# Side-chain swaps in a minibinder for a RING-type E3 ubiquitin transferase

The target is a RING-type E3 ubiquitin transferase from fabids.

Target sequence: MPLNSVSTASIDLETFDLDEALAAAAEEPLCKFAAWKNFVSSLPAVLDVTKEDVCSVCMESFEDSHNSEEGGNKRVPCGHVYHSNCITLWLHRCSSCPLCRRHISF

Starting binder, 72 residues: NNLSKSEIMKKFFRKNRKPLKKLKKKLKKKTRKMVKKELGLSDDDEEEIQKIVKEKVQFYWVVILDAIIKQQ

Structure prediction before any mutation:
């Protein structure tokens, strides 16, 4: 983590080039997505959530049925909880927990 | 280390929740325009547009979010 930018600074949306980032994201391959989907489907489901619980990936509540379709909420090996589809896509991109950054493999 | 990696990431997401949501909203708008143009869809195809955009935004957002985090 670079110390010269002060770690408490918020994201500067005025300088973020979303068009460039979107173009790069559109070229990303989806290899191994099915393998990660199968892995996530085998994870324990979490049903006892509150409105204060949000998925860090999409920033939406676990109680919002619009965002929890397809597989519900899943607990990864380190104990953190995410929407099934959110964590599947995340693991396909970066095979680690978004919060504790612990490596996850199958 | 005064904070665990998990606490550091929780602070990052909490602090930046508003800017990140705003960025995701801009992503949805740009993705919708791109989908309509690329696939030749019109307003008559609204249900199909919404389904495709939702799926693409979920994927694009994860890629972009990962890139943002790696820059921190």

Every structure and binding effect described here is computed, and none has been measured.

## Ile68Met

With Ile68Met applied, predicted binding is weaker than for the starting design, our first incumbent. Ile68, on the binder's second helix, touches the target's Ile11 and Phe16, while methionine keeps only Phe16. A branched side chain may fill this greasy spot better than a flexible one.

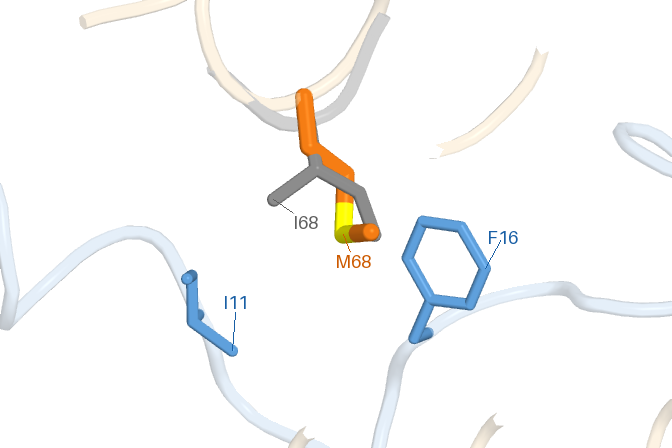
Ile68Met beside target Ile11 and Phe16, with the old side chain in gray, the new one in orange and target residues in blue. Here and below, any dashes link polar atoms that lie close in one sampled model; the text counts only contacts that most of the models share.

## Leu20Trp

Leu20Trp sends predicted affinity downward. In the binder's first helix, Leu20 bridges the target's Ile11 and Met59. Tryptophan lets go of Met59, and binder Lys15 and Asn16 lose contacts along target Ala9 to Ile11. New contacts form elsewhere, but the bulky ring seems to disturb more than it adds.

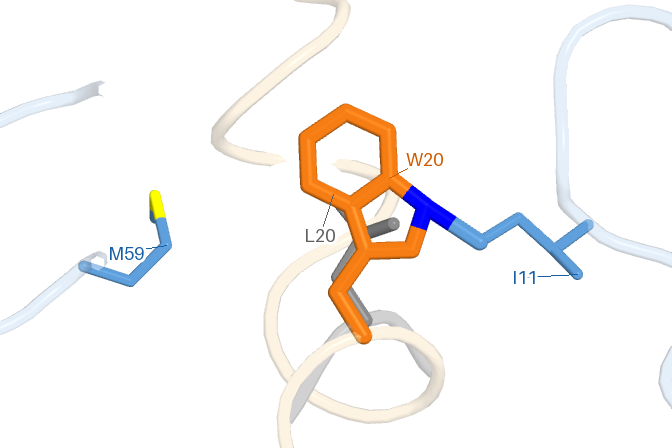
Leu20Trp with target Ile11 and Met59.

## Lys5Phe

For Lys5Phe, the prediction is a loss of affinity. Lys5, early in the first helix, only grazes the target's Leu99 and Cys100. Phenylalanine leans on target Arg101 instead, a reasonable partner for an aromatic ring, so the local contacts don't explain the loss.

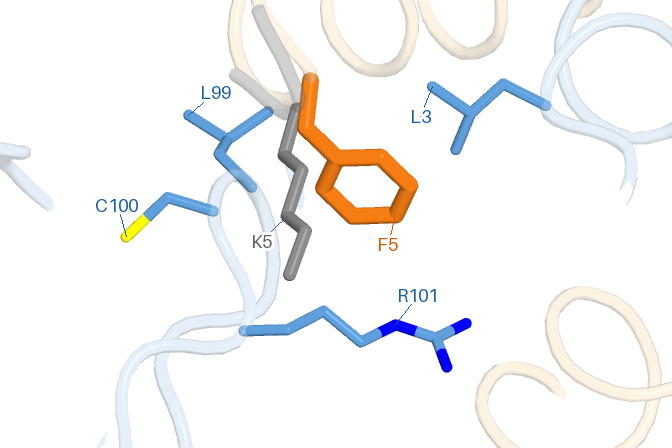
Lys5Phe with target Leu3, Leu99, Cys100 and Arg101.

## Gln58Met

In terms of modelled binding, Gln58Met is level with the incumbent, which stays. The second-helix glutamine gives up its hydrogen bond to target Asn85, and methionine rests against target Cys58. Binder Phe59 also slips off target Leu89. The new nonpolar contact may roughly offset these losses.

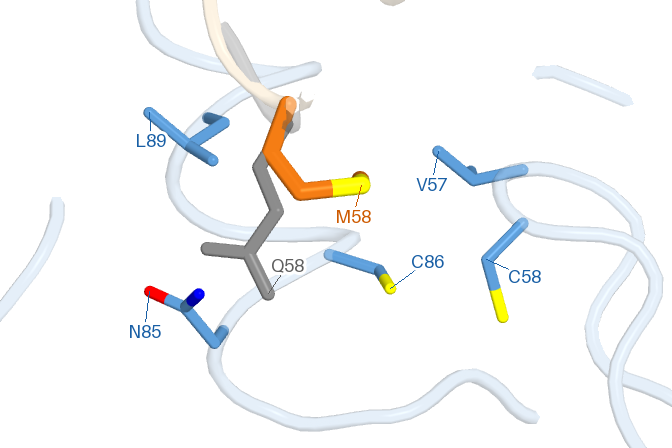
Gln58Met with target Val57, Cys58, Asn85, Cys86 and Leu89.

## Lys21Leu

When you put Lys21Leu into the binder, predicted affinity rises, and this candidate becomes the incumbent. Both side chains reach from the first helix to the target's Met59. The partner is unchanged, but leucine probably suits it better, offering a hydrophobic surface without a charge that needs water.

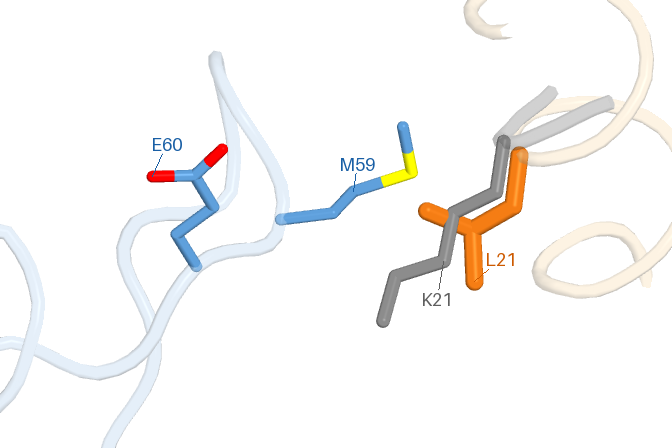
Lys21Leu with target Met59 and Glu60.

## Met9Glu

With Met9Glu applied, binding is expected to be much weaker. Met9, in the first helix, lies against the target's Leu99 and Arg101. Glutamate retains only Leu99 and forms no salt bridge with the arginine. Holding an unpaired charge against a leucine is the likely cost.

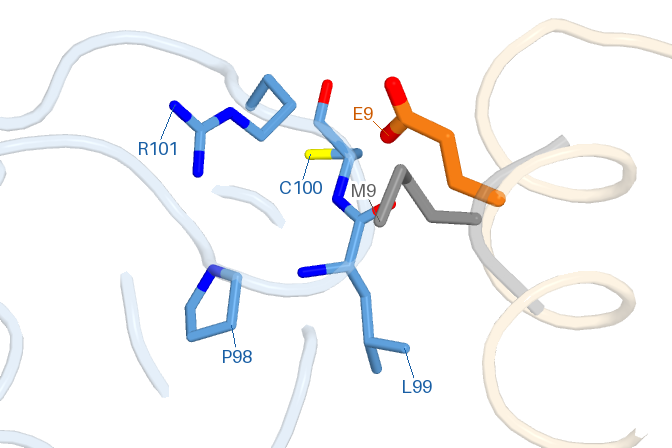
Met9Glu with target Pro98, Leu99, Cys100 and Arg101.

## Tyr60Ala

Tyr60Ala moves predicted affinity sharply upward and joins Lys21Leu in the incumbent. The second-helix tyrosine touches Leu22, Ala25 and Ala26 on a target helix, whereas alanine touches just Leu22.

Elsewhere, binder Ser6 and Lys10 gain target Leu99 and binder Phe13 gains target Met59, although binder Met9 and Leu23 shed contacts. The ring may have been propping the proteins apart, so that removing it lets the binder settle.

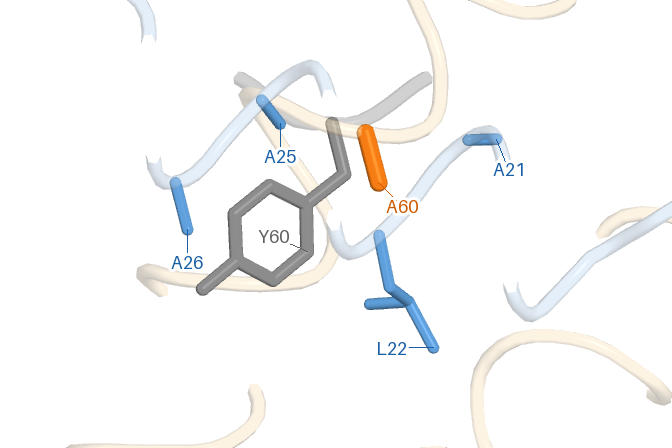
Tyr60Ala with target Ala21, Leu22, Ala25 and Ala26.

## Ile64Trp

The forecast for Ile64Trp is a large loss of affinity. Ile64, on the second helix, fits against the target's Phe16 and Ala21. Tryptophan holds only Phe16, and binder Lys26 and Lys30 lose contacts with target Leu18 and Asp19. The site appears too tight for the double ring.

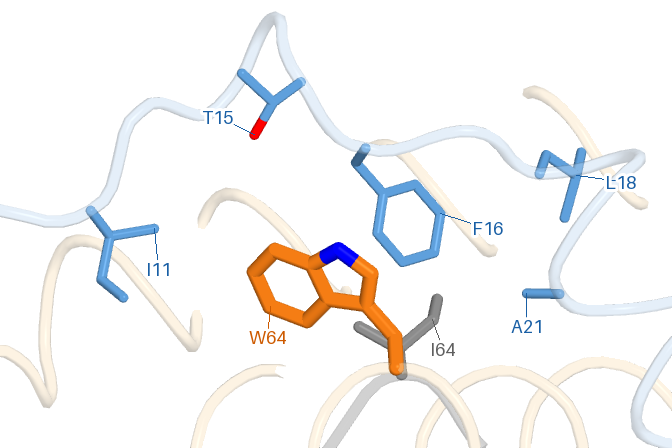
Ile64Trp with target Ile11, Thr15, Phe16, Leu18 and Ala21.

## Leu65Trp

For computed binding, Leu65Trp is a long step backward. Leu65, also on the second helix, spans the target's Val57 and Trp90, and the replacement loses Val57. Contacts gained by binder Leu23 and Trp61 don't rescue the candidate, which suggests that shape matters more here than hydrophobic area.

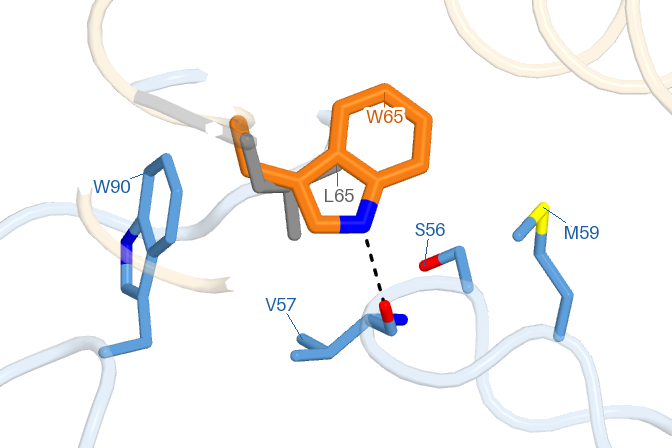
Leu65Trp with target Ser56, Val57, Met59 and Trp90.

## Arg17Leu

Put Arg17Leu into the binder and predicted affinity falls. From the first helix, Arg17 lies along the target's Val54 and Met59 and hydrogen-bonds to the Met59 backbone. Leucine still touches Met59, but it misses Val54 and its side chain cannot make that bond. Arginine's reach and polar tip both seem useful.

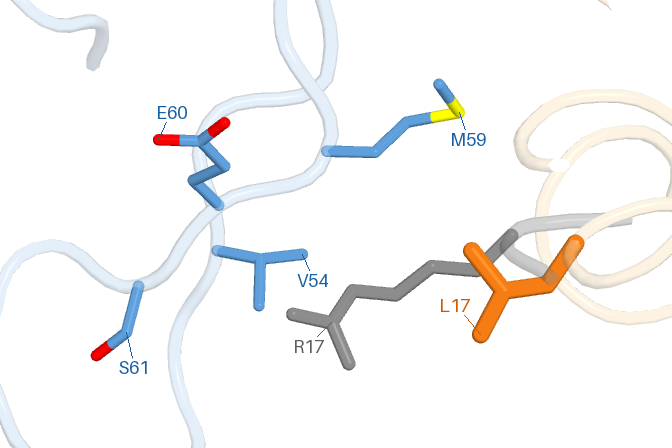
Arg17Leu with target Val54, Met59, Glu60 and Ser61.

## Gln58Glu

With Gln58Glu applied, binding is presumably maintained, and the incumbent keeps its glutamine. Both residues hydrogen-bond to target Asn85 and touch target Leu89. Their similar shapes may explain the tie, though methionine's earlier result suggests that this position is simply tolerant.

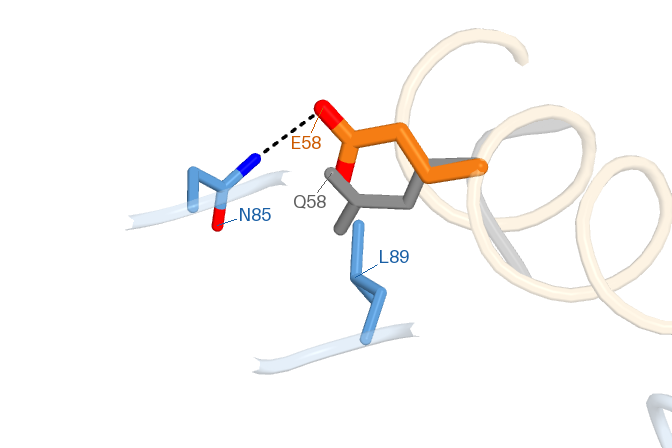
Gln58Glu with target Asn85 and Leu89.

## Ser6Ala

Ser6Ala moves predicted affinity in neither direction and is not adopted. Both small side chains nestle against the target's Leu99 and Cys100. This first-helix serine hydrogen-bonds to target His80 in the starting design but not in the incumbent, so there is probably little to lose with its hydroxyl.

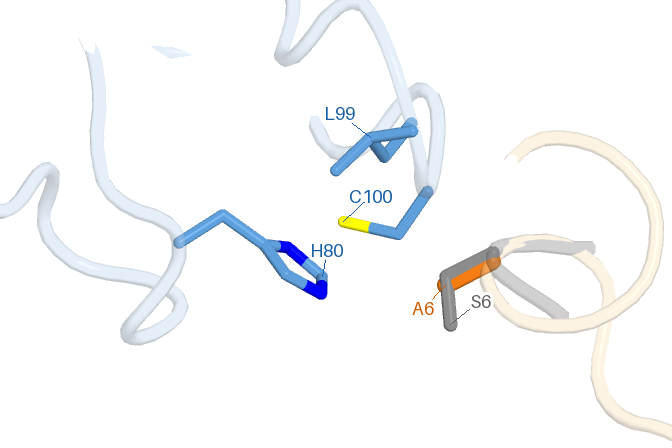
Ser6Ala with target His80, Leu99 and Cys100.

## Leu27Tyr

The predicted outcome of Leu27Tyr is a steep drop in affinity. Like leucine, tyrosine reaches from the first helix to the target's Leu18 and Leu22. However, binder Lys26 loses Leu18, and distant binder Ser6 and Lys10 lose target Leu99. The larger ring may nudge the whole helix out of its seat.

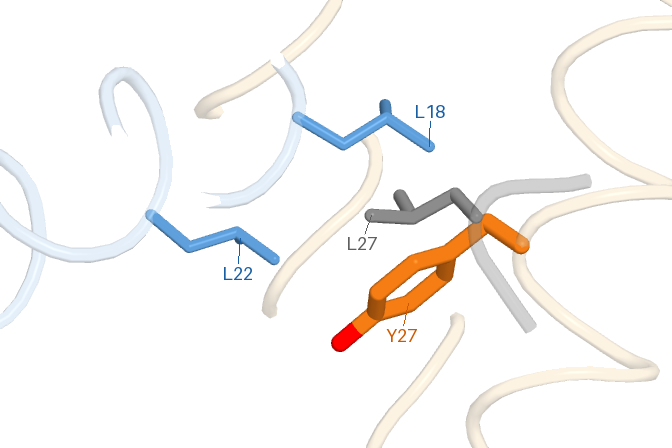
Leu27Tyr with target Leu18 and Leu22.

## Val63Ala

In terms of predicted binding, Val63Ala is a step down from the incumbent. Val63, on the second helix, touches the target's Ala21, Ala25 and Arg93, while alanine reaches only Arg93. Trimming the valine likely leaves a gap against the target's alanines.

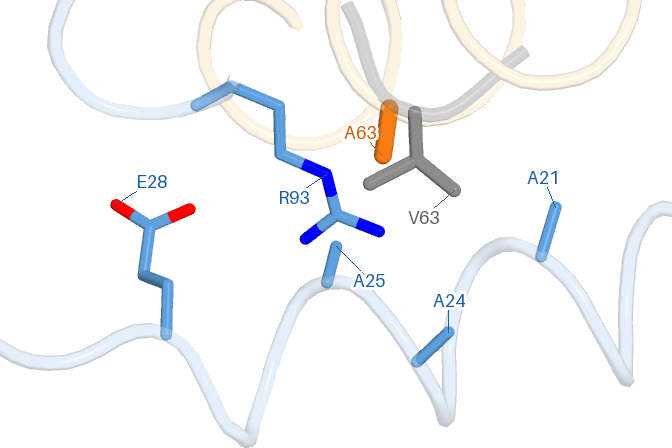
Val63Ala with target Ala21, Ala24, Ala25, Glu28 and Arg93.

## Ala60Val

When you introduce Ala60Val, modelled affinity declines. Valine keeps target Leu22 and adds Ala25, and a salt bridge appears between binder Lys22 and target Glu14. Yet binder Ser6 and Phe13 lose the contacts with target Leu99 and Met59 that came with Tyr60Ala. Both larger residues trail alanine, consistent with this position having little room.

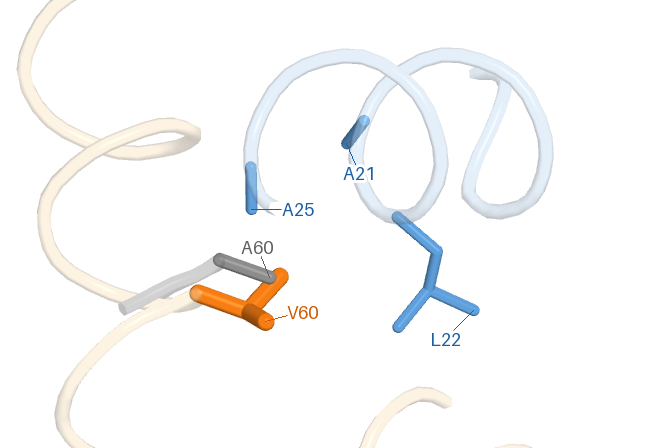
Ala60Val with target Ala21, Leu22 and Ala25.

## Lys70Arg

With Lys70Arg applied, expected binding is about the same, so lysine stays. Near the end of the second helix, it merely brushes target Arg101, and arginine finds no lasting partner. Exchanging positive charges at the rim of the interface seems to matter little.

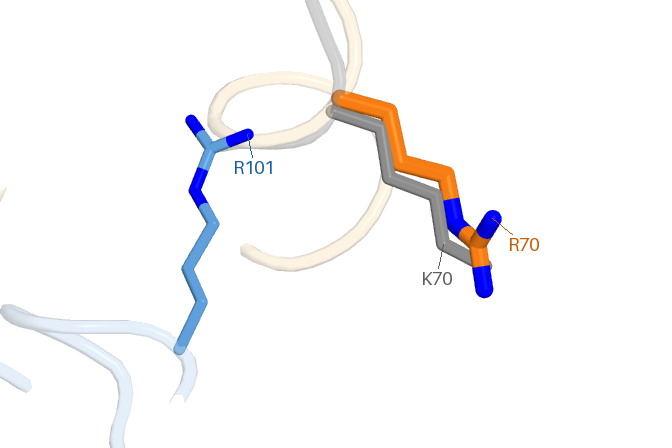
Lys70Arg with target Arg101.

## Lys15Arg

Lys15Arg leaves predicted affinity flat, and the incumbent stands. Although this first-helix lysine touches the target's Thr8 to Ser10 in the starting design, it has no consistent partner in the incumbent. Neither does arginine, which probably explains the tie.

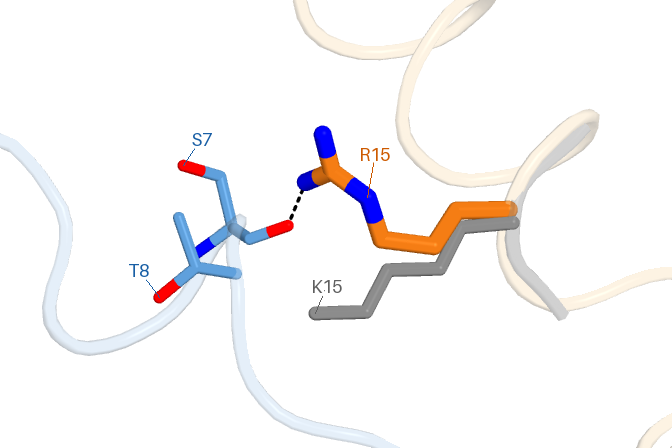
Lys15Arg with target Ser7 and Thr8.

## The best design: Lys21Leu + Tyr60Ala

The best design carries Lys21Leu + Tyr60Ala. It is predicted to bind far better than the start, and its interface is modelled with confidence.

Final sequence: NNLSKSEIMKKFFRKNRKPLLKLKKKLKKKTRKMVKKELGLSDDDEEEIQKIVKEKVQFAWVVILDAIIKQQ

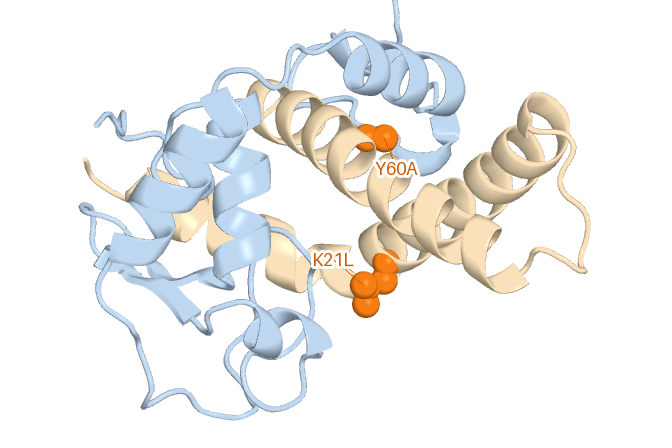
The final complex, with the target in pale blue, the binder in pale orange and the side chains changed from the start as orange spheres.

## What this target wants

The predictions favor medium-sized hydrophobic side chains across the main interface. Binder Leu27, Val63, Ile64 and Ile68 cover the target patch formed by Phe16, Leu18, Ala21, Leu22 and Ala25. Position 60 faces the same patch and does best as alanine, the smallest residue tried there.

Target Met59 is best served by leucines at binder positions 20 and 21, along with Arg17 and its backbone hydrogen bond. Binder Leu65 suits target Val57 and Trp90, and binder Met9 suits target Leu99. The final model also has salt bridges from binder Lys30 to target Asp19 and from binder Asp66 to target Arg93, though no swap tests them.

The predictions argue against aromatic replacements at binder positions 5, 20, 27, 64 and 65, as well as glutamate at 9, leucine at 17, methionine at 68, shrinking 63 or enlarging 60. Positions 6, 15, 58 and 70 tolerate the swaps tried. Overall, a close fit appears to count for more than a bigger side chain.